The binder covers a surface of beta strands, bordered by loops and a short helical stretch, on a cytosolic protein from Streptococcus. It is a 91-residue minibinder that meets this surface with two helices and a C-terminal loop. Nothing here is measured: every structure and outcome is predicted.

Target sequence: MVTGLDDAGRQGIDGVYYNPNGHPPYIISEAKYDTSRLKKTADGRQMSEKWIDRRLERAIDKNHARSIRKSLFSADGNVQSHLFNIKKNGDIIVNQLDDMAKKMK

Starting binder: MSEKVKKFLEKLKKLIEKLKKIFKKKSKKKKSYADVEIISEDSKKLTLKIGENIINIDITKNQSEKKIGQLMYFLQLMIIYPDIEFIKFGN

Modelled complex:
């Protein structure tokens, strides 16, 4: 279970990755163990576009933050949000998330 | 080496071999994934080579299931995207 969520919005972005020579150029990720789930926060669901936007400048440098925001705003696919679920046996299931932090088909 | 660390090391090696097998199968689709090799191990660390990158894993730490999962996801990204960079983020 992910801890650290509260009314003060202390939950931060778990991972940000830059892929300079491939696609997508940016991956934002969250790791959940076993039955842990994305939580609703004051800024929307964890990993939603609004939630991410509110936390970018705290999490990463201004240049990368600007590039990510531009991509999110234009919906150009250059930022992918990934939820990875870690099972007790060590298996990893990865789902891409949409702008509302819902799993994409 | 303690029994706890030995068990963790063996679990970690099994998970790494599982990743290696998955991406060997996927390479048949013309996607060039980085090769994974265990270079060395001792009582404190497991050393991997993924493509041109060398990764040292502290096996006296990182034993929680969440930490193992985060590590395995990280290794997966390095296999898929050999030029990937970590951008630091705050607590």
């Amino acid at each position: 279970m992910v801890t650290g969520l509260d009314d003060a919005g202390r939950q931060g972005i778990d991972g940000v990755y830059y892929n300079p020579n491939g696609h997508p150029p940016y991956i934002i990720s969250e790791a959940k163990y076993d039955t842990s789930r994305l939580k609703k926060t004051a800024d929307g669901r964890q990993m939603s576009e609004k939630w991410i936007d509110r936390r970018l400048e705290r999490a990463i440098d201004k240049n990368h933050a600007r590039s990510i925001r531009k991509s999110l705003f234009s919906a150009d696919g250059n930022v992918q949000s990934h939820l990875f679920n870690i099972k007790k046996n060590g298996d990893i299931i990865v789902n891409q998330l949409d702008d509302m932090a819902k799993k994409m088909k | 080496m303690s029994e706890k660390v030995k068990k963790f090391l063996e679990k970690l090696k099994k998970l790494i071999e599982k990743l290696k097998k998955i991406f060997k199968k996927k390479s048949k689709k013309k996607k060039s994934y980085a090769d994974v090799e265990i270079i060395s191990e001792d009582s404190k660390k497991l050393t991997l080579k993924i493509g041109e990158n060398i990764i040292n894993i502290d096996i006296t730490k990182n034993q929680s299931e969440k930490k193992i999962g985060q590590l395995m996801y990280f290794l997966q990204l390095m296999i898929i995207y050999p030029d990937i960079e970590f951008i630091k983020f705050g607590n």

Each round makes substitutions in the best design so far, and they are carried forward only if the prediction improves.

## Round 1

Binder Q70, in helix 2, rests on target F84, while loop residue D83 touches target P20 and hydrogen-bonds to N21. Is the Q70→E/D83→E variant worse at binding than the starting design?

Prediction: No, it is about equivalent. E83 keeps the hydrogen bond. E70 touches target A31 and F84, but its negative charge lies near target D14, which may offset the added contact.

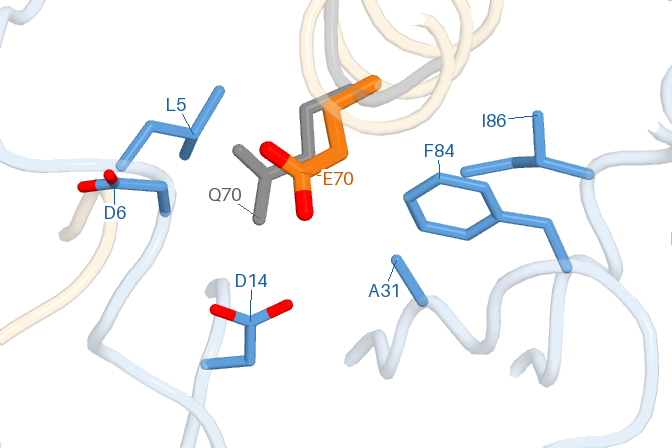
Q70→E near target D14, A31 and F84, with the old side chain gray, the new one orange and target residues blue. Only one of the repeated predictions is pictured each time, with dashes for its possible hydrogen bonds; some don't hold up in repeat predictions, and the text doesn't count them.

## Round 2

In the binder's loop, I84 lies against target Y17, and E85 pairs its backbone with target Y18. Does I84→W/E85→M improve or worsen binding?

Prediction: It worsens it greatly. No reliable pose emerges, so contacts cannot explain the loss. Tryptophan may be too bulky for position 84.

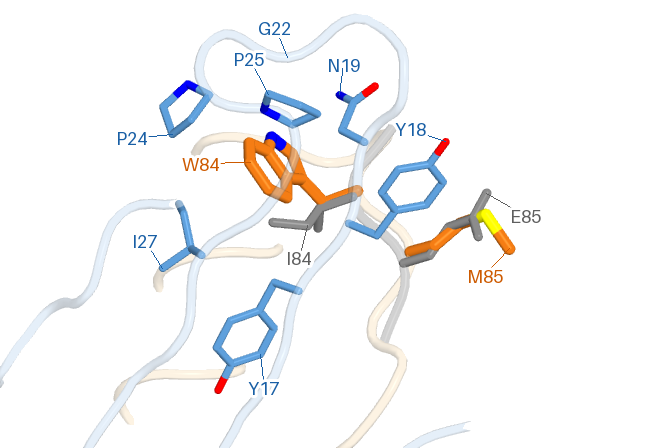
I84→W/E85→M beside target Y17, Y18 and N19.

## Round 3

Binder L15, in helix 1, has no steady target contact, while loop residue Y81 leans on target N19 and I27. Does L15→M/Y81→K do anything to binding?

Prediction: Yes, it weakens it. M15 grazes target I86, K81 hydrogen-bonds to the backbone of target H23, and binder D83 leaves target P20. Losing the tyrosine's packing may outweigh new salt bridges from binder K66 to target D14 and E30.

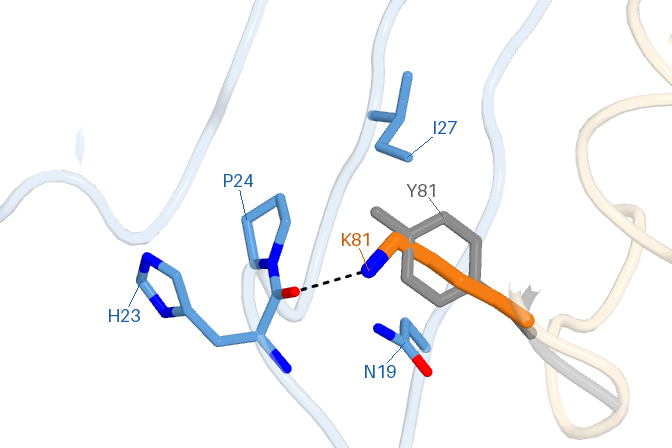
Y81→K among target N19, H23, P24 and I27.

## Round 4

Binder K11, in helix 1, has no steady partner, and loop residue K88 only brushes target A59 and I60. With K11→E/K88→M, does the binder become less sticky?

Prediction: No, about equally sticky. E11 stays unengaged, while M88 nestles against target I13, V16, A59 and I60 and pairs its backbone with V16. The contacts do not explain why this brings no gain.

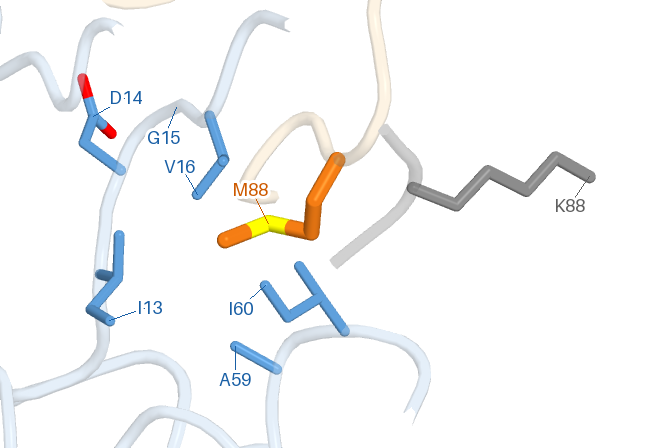
K88→M beside target I13, V16, A59 and I60.

## Round 5

Binder K66, in helix 2, skims target A31, Y33 and I86, and binder D83 hydrogen-bonds to target N21. What does K66→Y/D83→I do to affinity?

Prediction: It reduces it sharply, and the binder's placement becomes uncertain. Isoleucine's side chain cannot make the hydrogen bond, a plausible cost, though the new tyrosine could also be responsible.

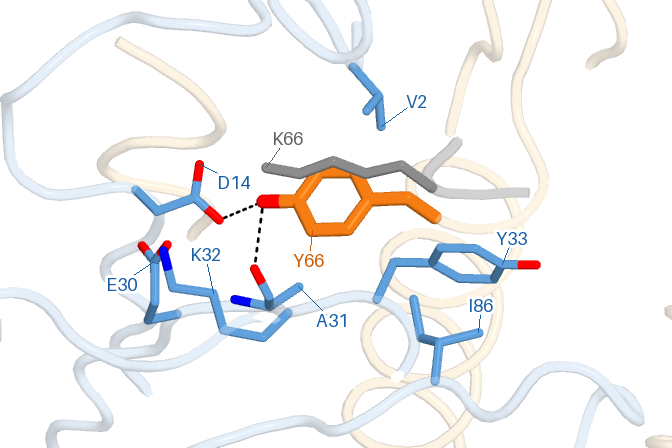
K66→Y near target D14, E30, A31 and Y33.

## Round 6

In binder helix 2, E65 touches target Y33, while Y73 hydrogen-bonds to target H82 and lies against F84 and V94. Does E65→D/Y73→W give the target a stronger partner?

Prediction: No, a weaker one, with no dependable pose. The shorter aspartate may fall short of target Y33, or tryptophan may fit poorly where tyrosine offers both a ring and a hydroxyl.

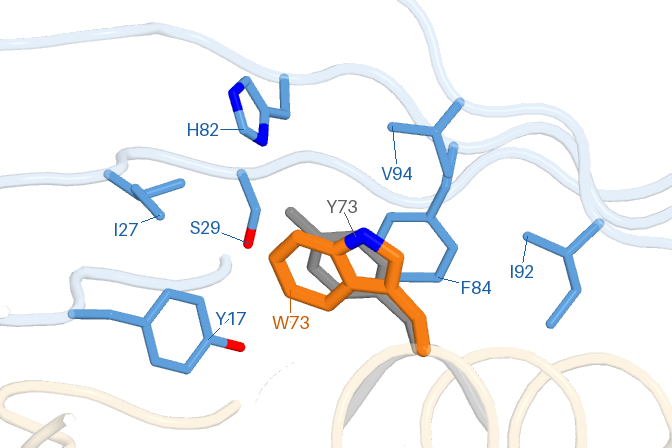
Y73→W beside target H82, F84 and V94.

## Round 7

Binder Y73 engages target H82, F84 and V94, and binder I84 touches target Y17. Is the Y73→L/I84→Y variant worse at binding than the best design so far?

Prediction: Yes, it is worse. The pose is too uncertain to show new contacts. Losing the ring and hydroxyl at 73, or adding bulk at 84, could account for this.

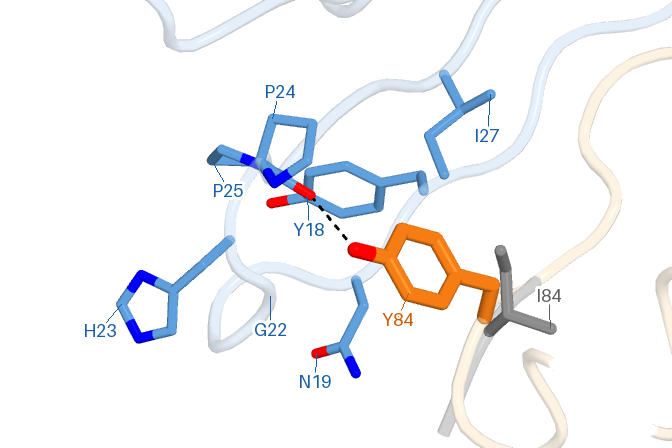
I84→Y near target Y18, N19, P24 and I27.

## Round 8

Binder Q70 sits on target F84, and binder K88 makes only glancing contact with target A59 and I60. Does Q70→K/K88→F improve or worsen binding?

Prediction: It improves it greatly, and both substitutions are carried forward. K70 touches target D14, A31 and F84. F88 covers target D14, V16 and A59 and pairs its backbone with V16. In helix 1, binder F8 gains target I86, K88 and G90, while binder K18 loses its salt bridge to target D91. A positive charge near acidic D14 and a nonpolar group on the V16 patch may both help, but their shares cannot be separated.

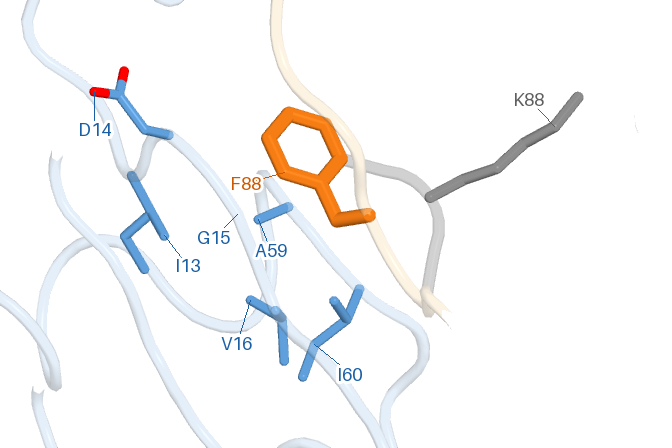
K88→F beside target D14, V16 and A59.

## Round 9

Binder Y73 now touches target Y17, S29, F84 and V94 and hydrogen-bonds to H82. One helical turn along, binder L77 also meets target Y17. Does Y73→L/L77→A affect binding at all?

Prediction: Yes, it weakens it severely. The pose shifts, L73 reaches target Y17, A31 and F84 without the hydrogen bond, and A77 only grazes F84. The smaller side chains probably anchor helix 2 less well.

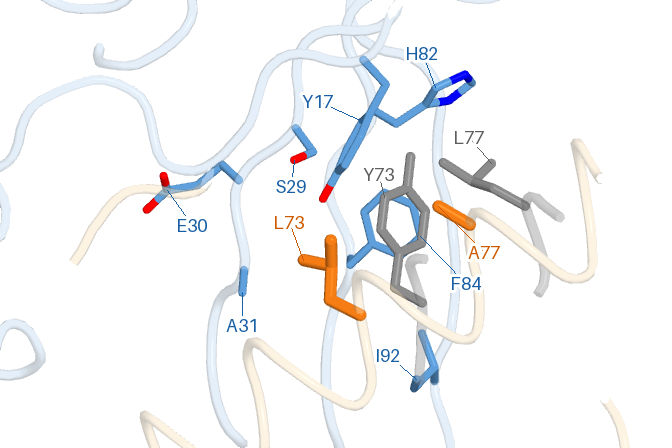
Y73→L/L77→A near target Y17, S29, H82 and F84.

## Round 10

Binder Y73 contacts target Y17, H82 and F84, and binder E85 pairs with the backbone of target Y18. With Y73→W/E85→K, does the binder become less sticky?

Prediction: Yes, far less sticky, and no pose can be trusted. As in round 6, tryptophan may be too large for position 73, although the charge reversal at 85 could contribute.

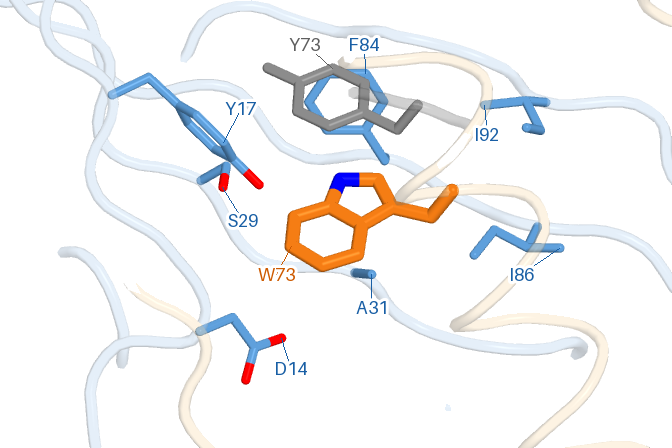
Y73→W among target Y17, S29, F84 and I92.

## Round 11

Binder F8 lies against target I86, K88 and G90, while binder G69, in helix 2, hardly reaches target F84, I86 and I92. What does F8→I/G69→L do to affinity?

Prediction: It reduces it. Both new side chains settle on target Y33, which loses contact with binder E65 and K66. Binder K66 gains salt bridges to target D14 and E30, but binder K11 loses one to target D91. Leucine may be too large for a helix position so close to the target.

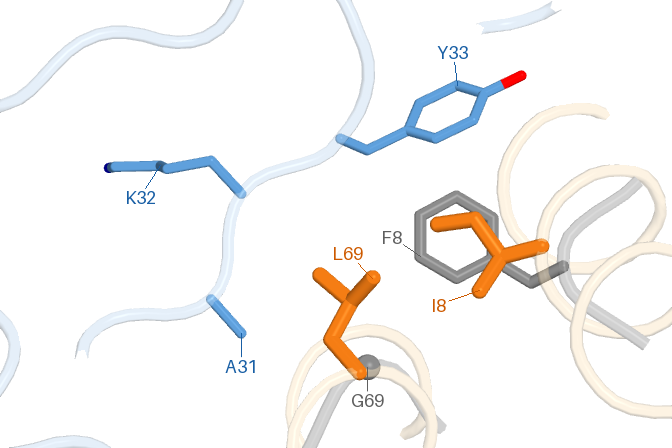
F8→I/G69→L near target A31, K32 and Y33, with the old binder laid onto the new pose.

## Round 12

Binder L77 rests on target Y17, and binder F88 on target D14, V16 and A59. Does L77→F/F88→N give the target a stronger partner?

Prediction: No, a much weaker one, whose position is unresolved. Polar asparagine probably suits the largely nonpolar patch poorly, and phenylalanine at 77 may crowd target Y17.

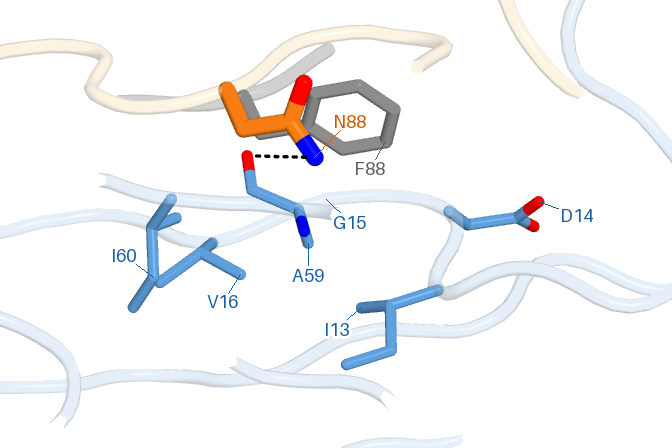
F88→N beside target I13, V16 and A59.

## Round 13

Binder E85 bonds to the backbone of target Y18, and its loop neighbor F86 touches target Y17. Is the E85→V/F86→H variant worse at binding than the best design so far?

Prediction: No, it is about equivalent. V85 keeps the backbone bond and H86 still meets target Y17, which likely explains the tolerance. Binder F8 loses its contacts as binder K18 regains its salt bridge to target D91.

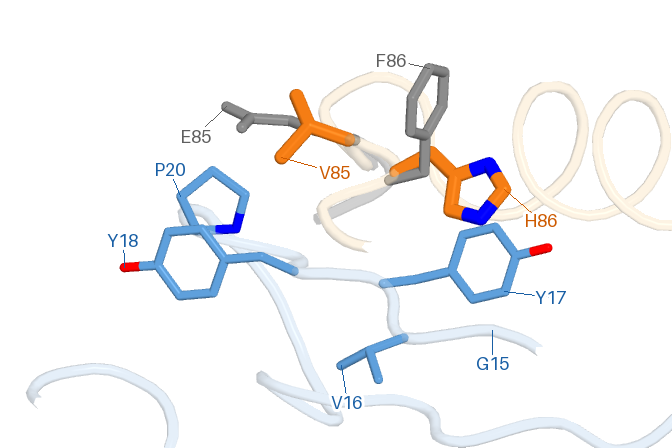
E85→V/F86→H along target V16, Y17 and Y18.

## Round 14

Binder Y81 lies against target N19, P24 and I27, and the binder's last residue, N91, brushes target L5. Does Y81→R/N91→W improve or worsen binding?

Prediction: It worsens it greatly. Without a credible pose the cause stays open, but flexible, charged arginine may replace the tyrosine ring poorly, as lysine seems to in round 3.

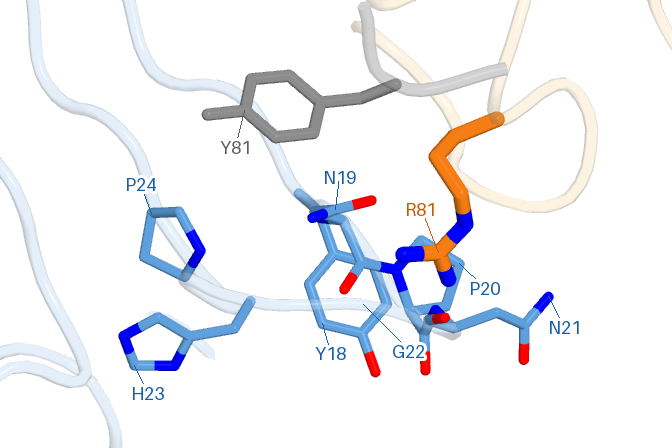
Y81→R near target N19, H23 and P24, with the variant laid onto the earlier design's pose.

## Round 15

Binder E85 and F88 pair their backbones with target Y18 and V16, and F88 also covers target D14 and A59. Does E85→F/F88→V do anything to binding?

Prediction: Yes, it weakens it greatly, although both backbone bonds survive. F85 touches target Y18 and P20, V88 touches target G15, V16 and A59, and binder F8 loses its contacts. Valine may be too short for its patch, but the contacts do not fully explain so large a drop.

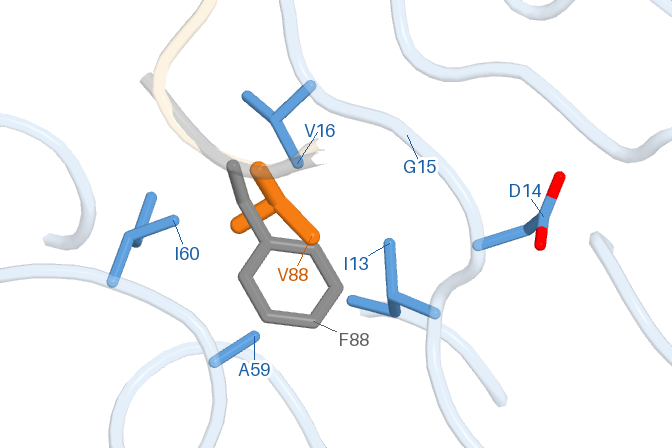
F88→V beside target G15, V16 and A59.

## Round 16

Binder Y81 spans target N19, P24 and I27, and binder E85 pairs with target Y18. With Y81→H/E85→V, does the binder become less sticky?

Prediction: Yes, less sticky. H81 hydrogen-bonds to target N19 but no longer reaches P24 or I27. V85 keeps its backbone bond and is tolerated in round 13, so the smaller ring at 81 is the likelier cause.

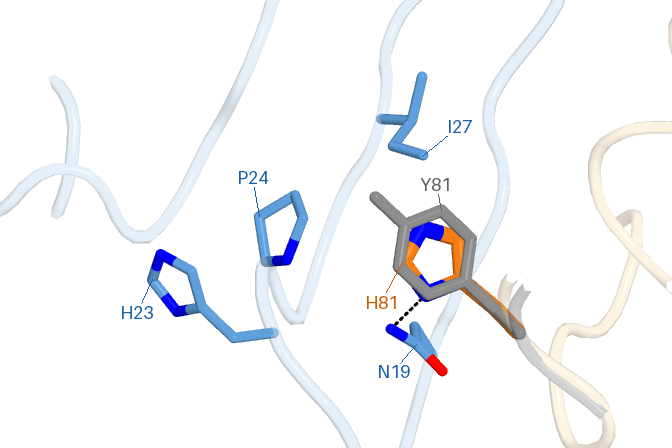
Y81→H near target N19, P24 and I27.

## Round 17

Binder G69 only skims target F84, I86 and I92, while binder F88 rests on target D14, V16 and A59. What does G69→A/F88→L do to affinity?

Prediction: It raises it, and both substitutions are carried forward. The pose shifts, bringing A69 against target A31 and K32. L88 touches target I13, D14 and A59, without the backbone bond to V16. Binder F8 lets go, but binder L15 gains target I86, and binder K18 gains target G90 and a salt bridge to D91. Alanine may steady the helix while adding little bulk, and leucine preserves nonpolar reach. Either could underlie the gain.

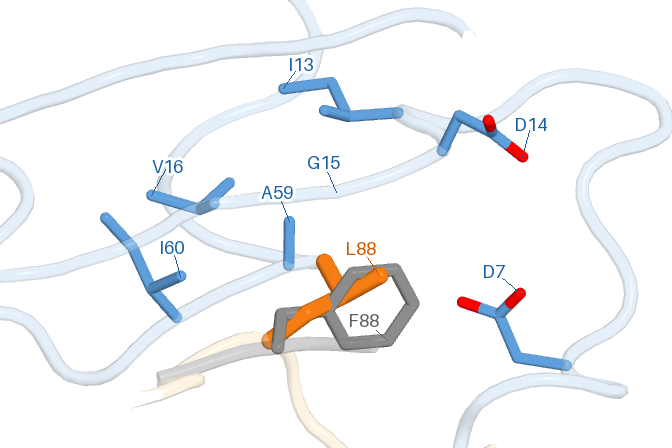
F88→L among target I13, D14, V16 and A59.

## Round 18

Binder E85 touches target Y18 and pairs with its backbone, while binder N91 has no steady contact. Does E85→Q/N91→Q give the target a stronger partner?

Prediction: No, a roughly equivalent one. Q85 makes the same contacts and Q91 stays free, suggesting that the negative charge at 85 matters little.

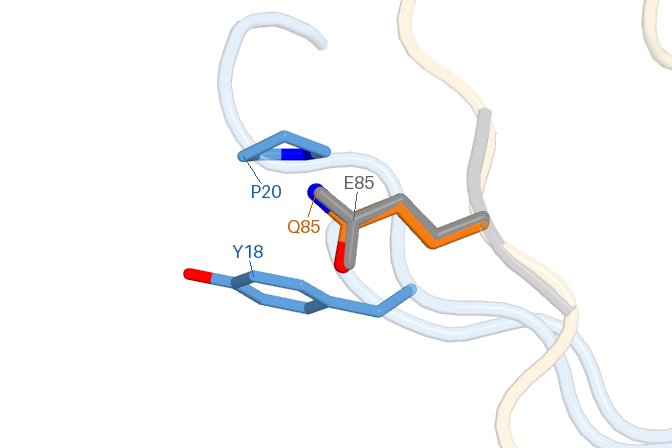
E85→Q beside target Y18 and P20.

## Round 19

Binder K70 now forms salt bridges with target D7 and D14 and touches L5 and A31. Binder I84 lies on target Y17 and N19. Is the K70→L/I84→S variant worse at binding than the best design so far?

Prediction: Yes, it is far worse. The pose shifts, leaving L70 on target F84 and S84 on target N19 alone, and binder L15 and K18 lose their recent contacts. The missing salt bridges and reduced cover of target Y17 are both plausible causes.

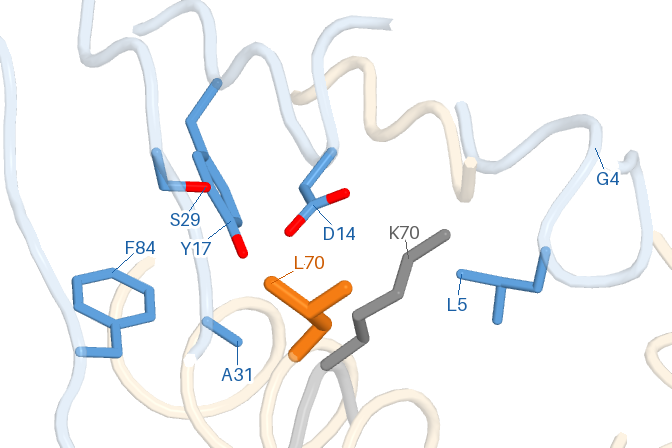
K70→L near target L5, D14, A31 and F84.

## The best design

The round 17 design is the overall best. It carries G69→A/Q70→K/K88→L and is predicted to bind far better than the starting design, with a confidently modelled interface.

Final binder: MSEKVKKFLEKLKKLIEKLKKIFKKKSKKKKSYADVEIISEDSKKLTLKIGENIINIDITKNQSEKKIAKLMYFLQLMIIYPDIEFILFGN

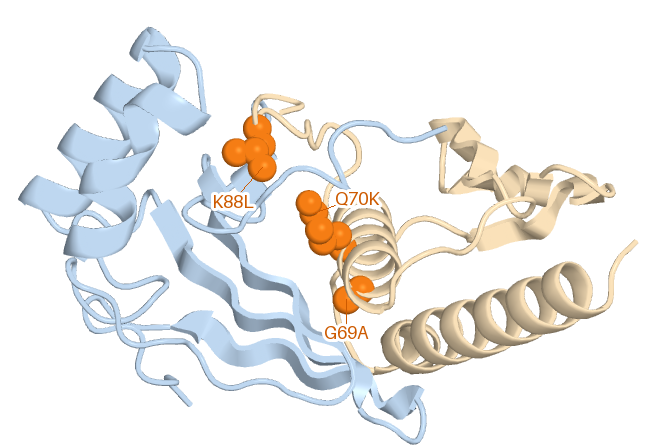
The final complex, with the target pale blue, the binder pale orange and the side chains of G69→A/Q70→K/K88→L as orange spheres.

## What this target wants

Because substitutions come in pairs, preferences at single positions are inferences.

In binder helix 2, the predictions favor tyrosine at 73, which meets target Y17 and F84 and hydrogen-bonds to H82, supported by leucine at binder 77 and a small alanine at 69. They favor lysine at 70, which joins binder K66 and K67 in facing the target's acidic D6, D7, D14 and E30.

In the binder's loop, positions 85 and 87 pair their backbones with target Y18 and V16, and binder I87 also reaches target Y26, I60 and H64. Around them, the predictions favor tyrosine at 81, an acidic hydrogen-bonding side chain at 83, isoleucine at 84, and leucine or phenylalanine at 88. Position 85 accepts valine or glutamine, and 86 accepts histidine.

The predictions argue against replacing binder Y73 or Y81, removing the charge at 70, adding a large side chain at 69, changing size much at 77 or 84, or placing a short or polar residue at 88.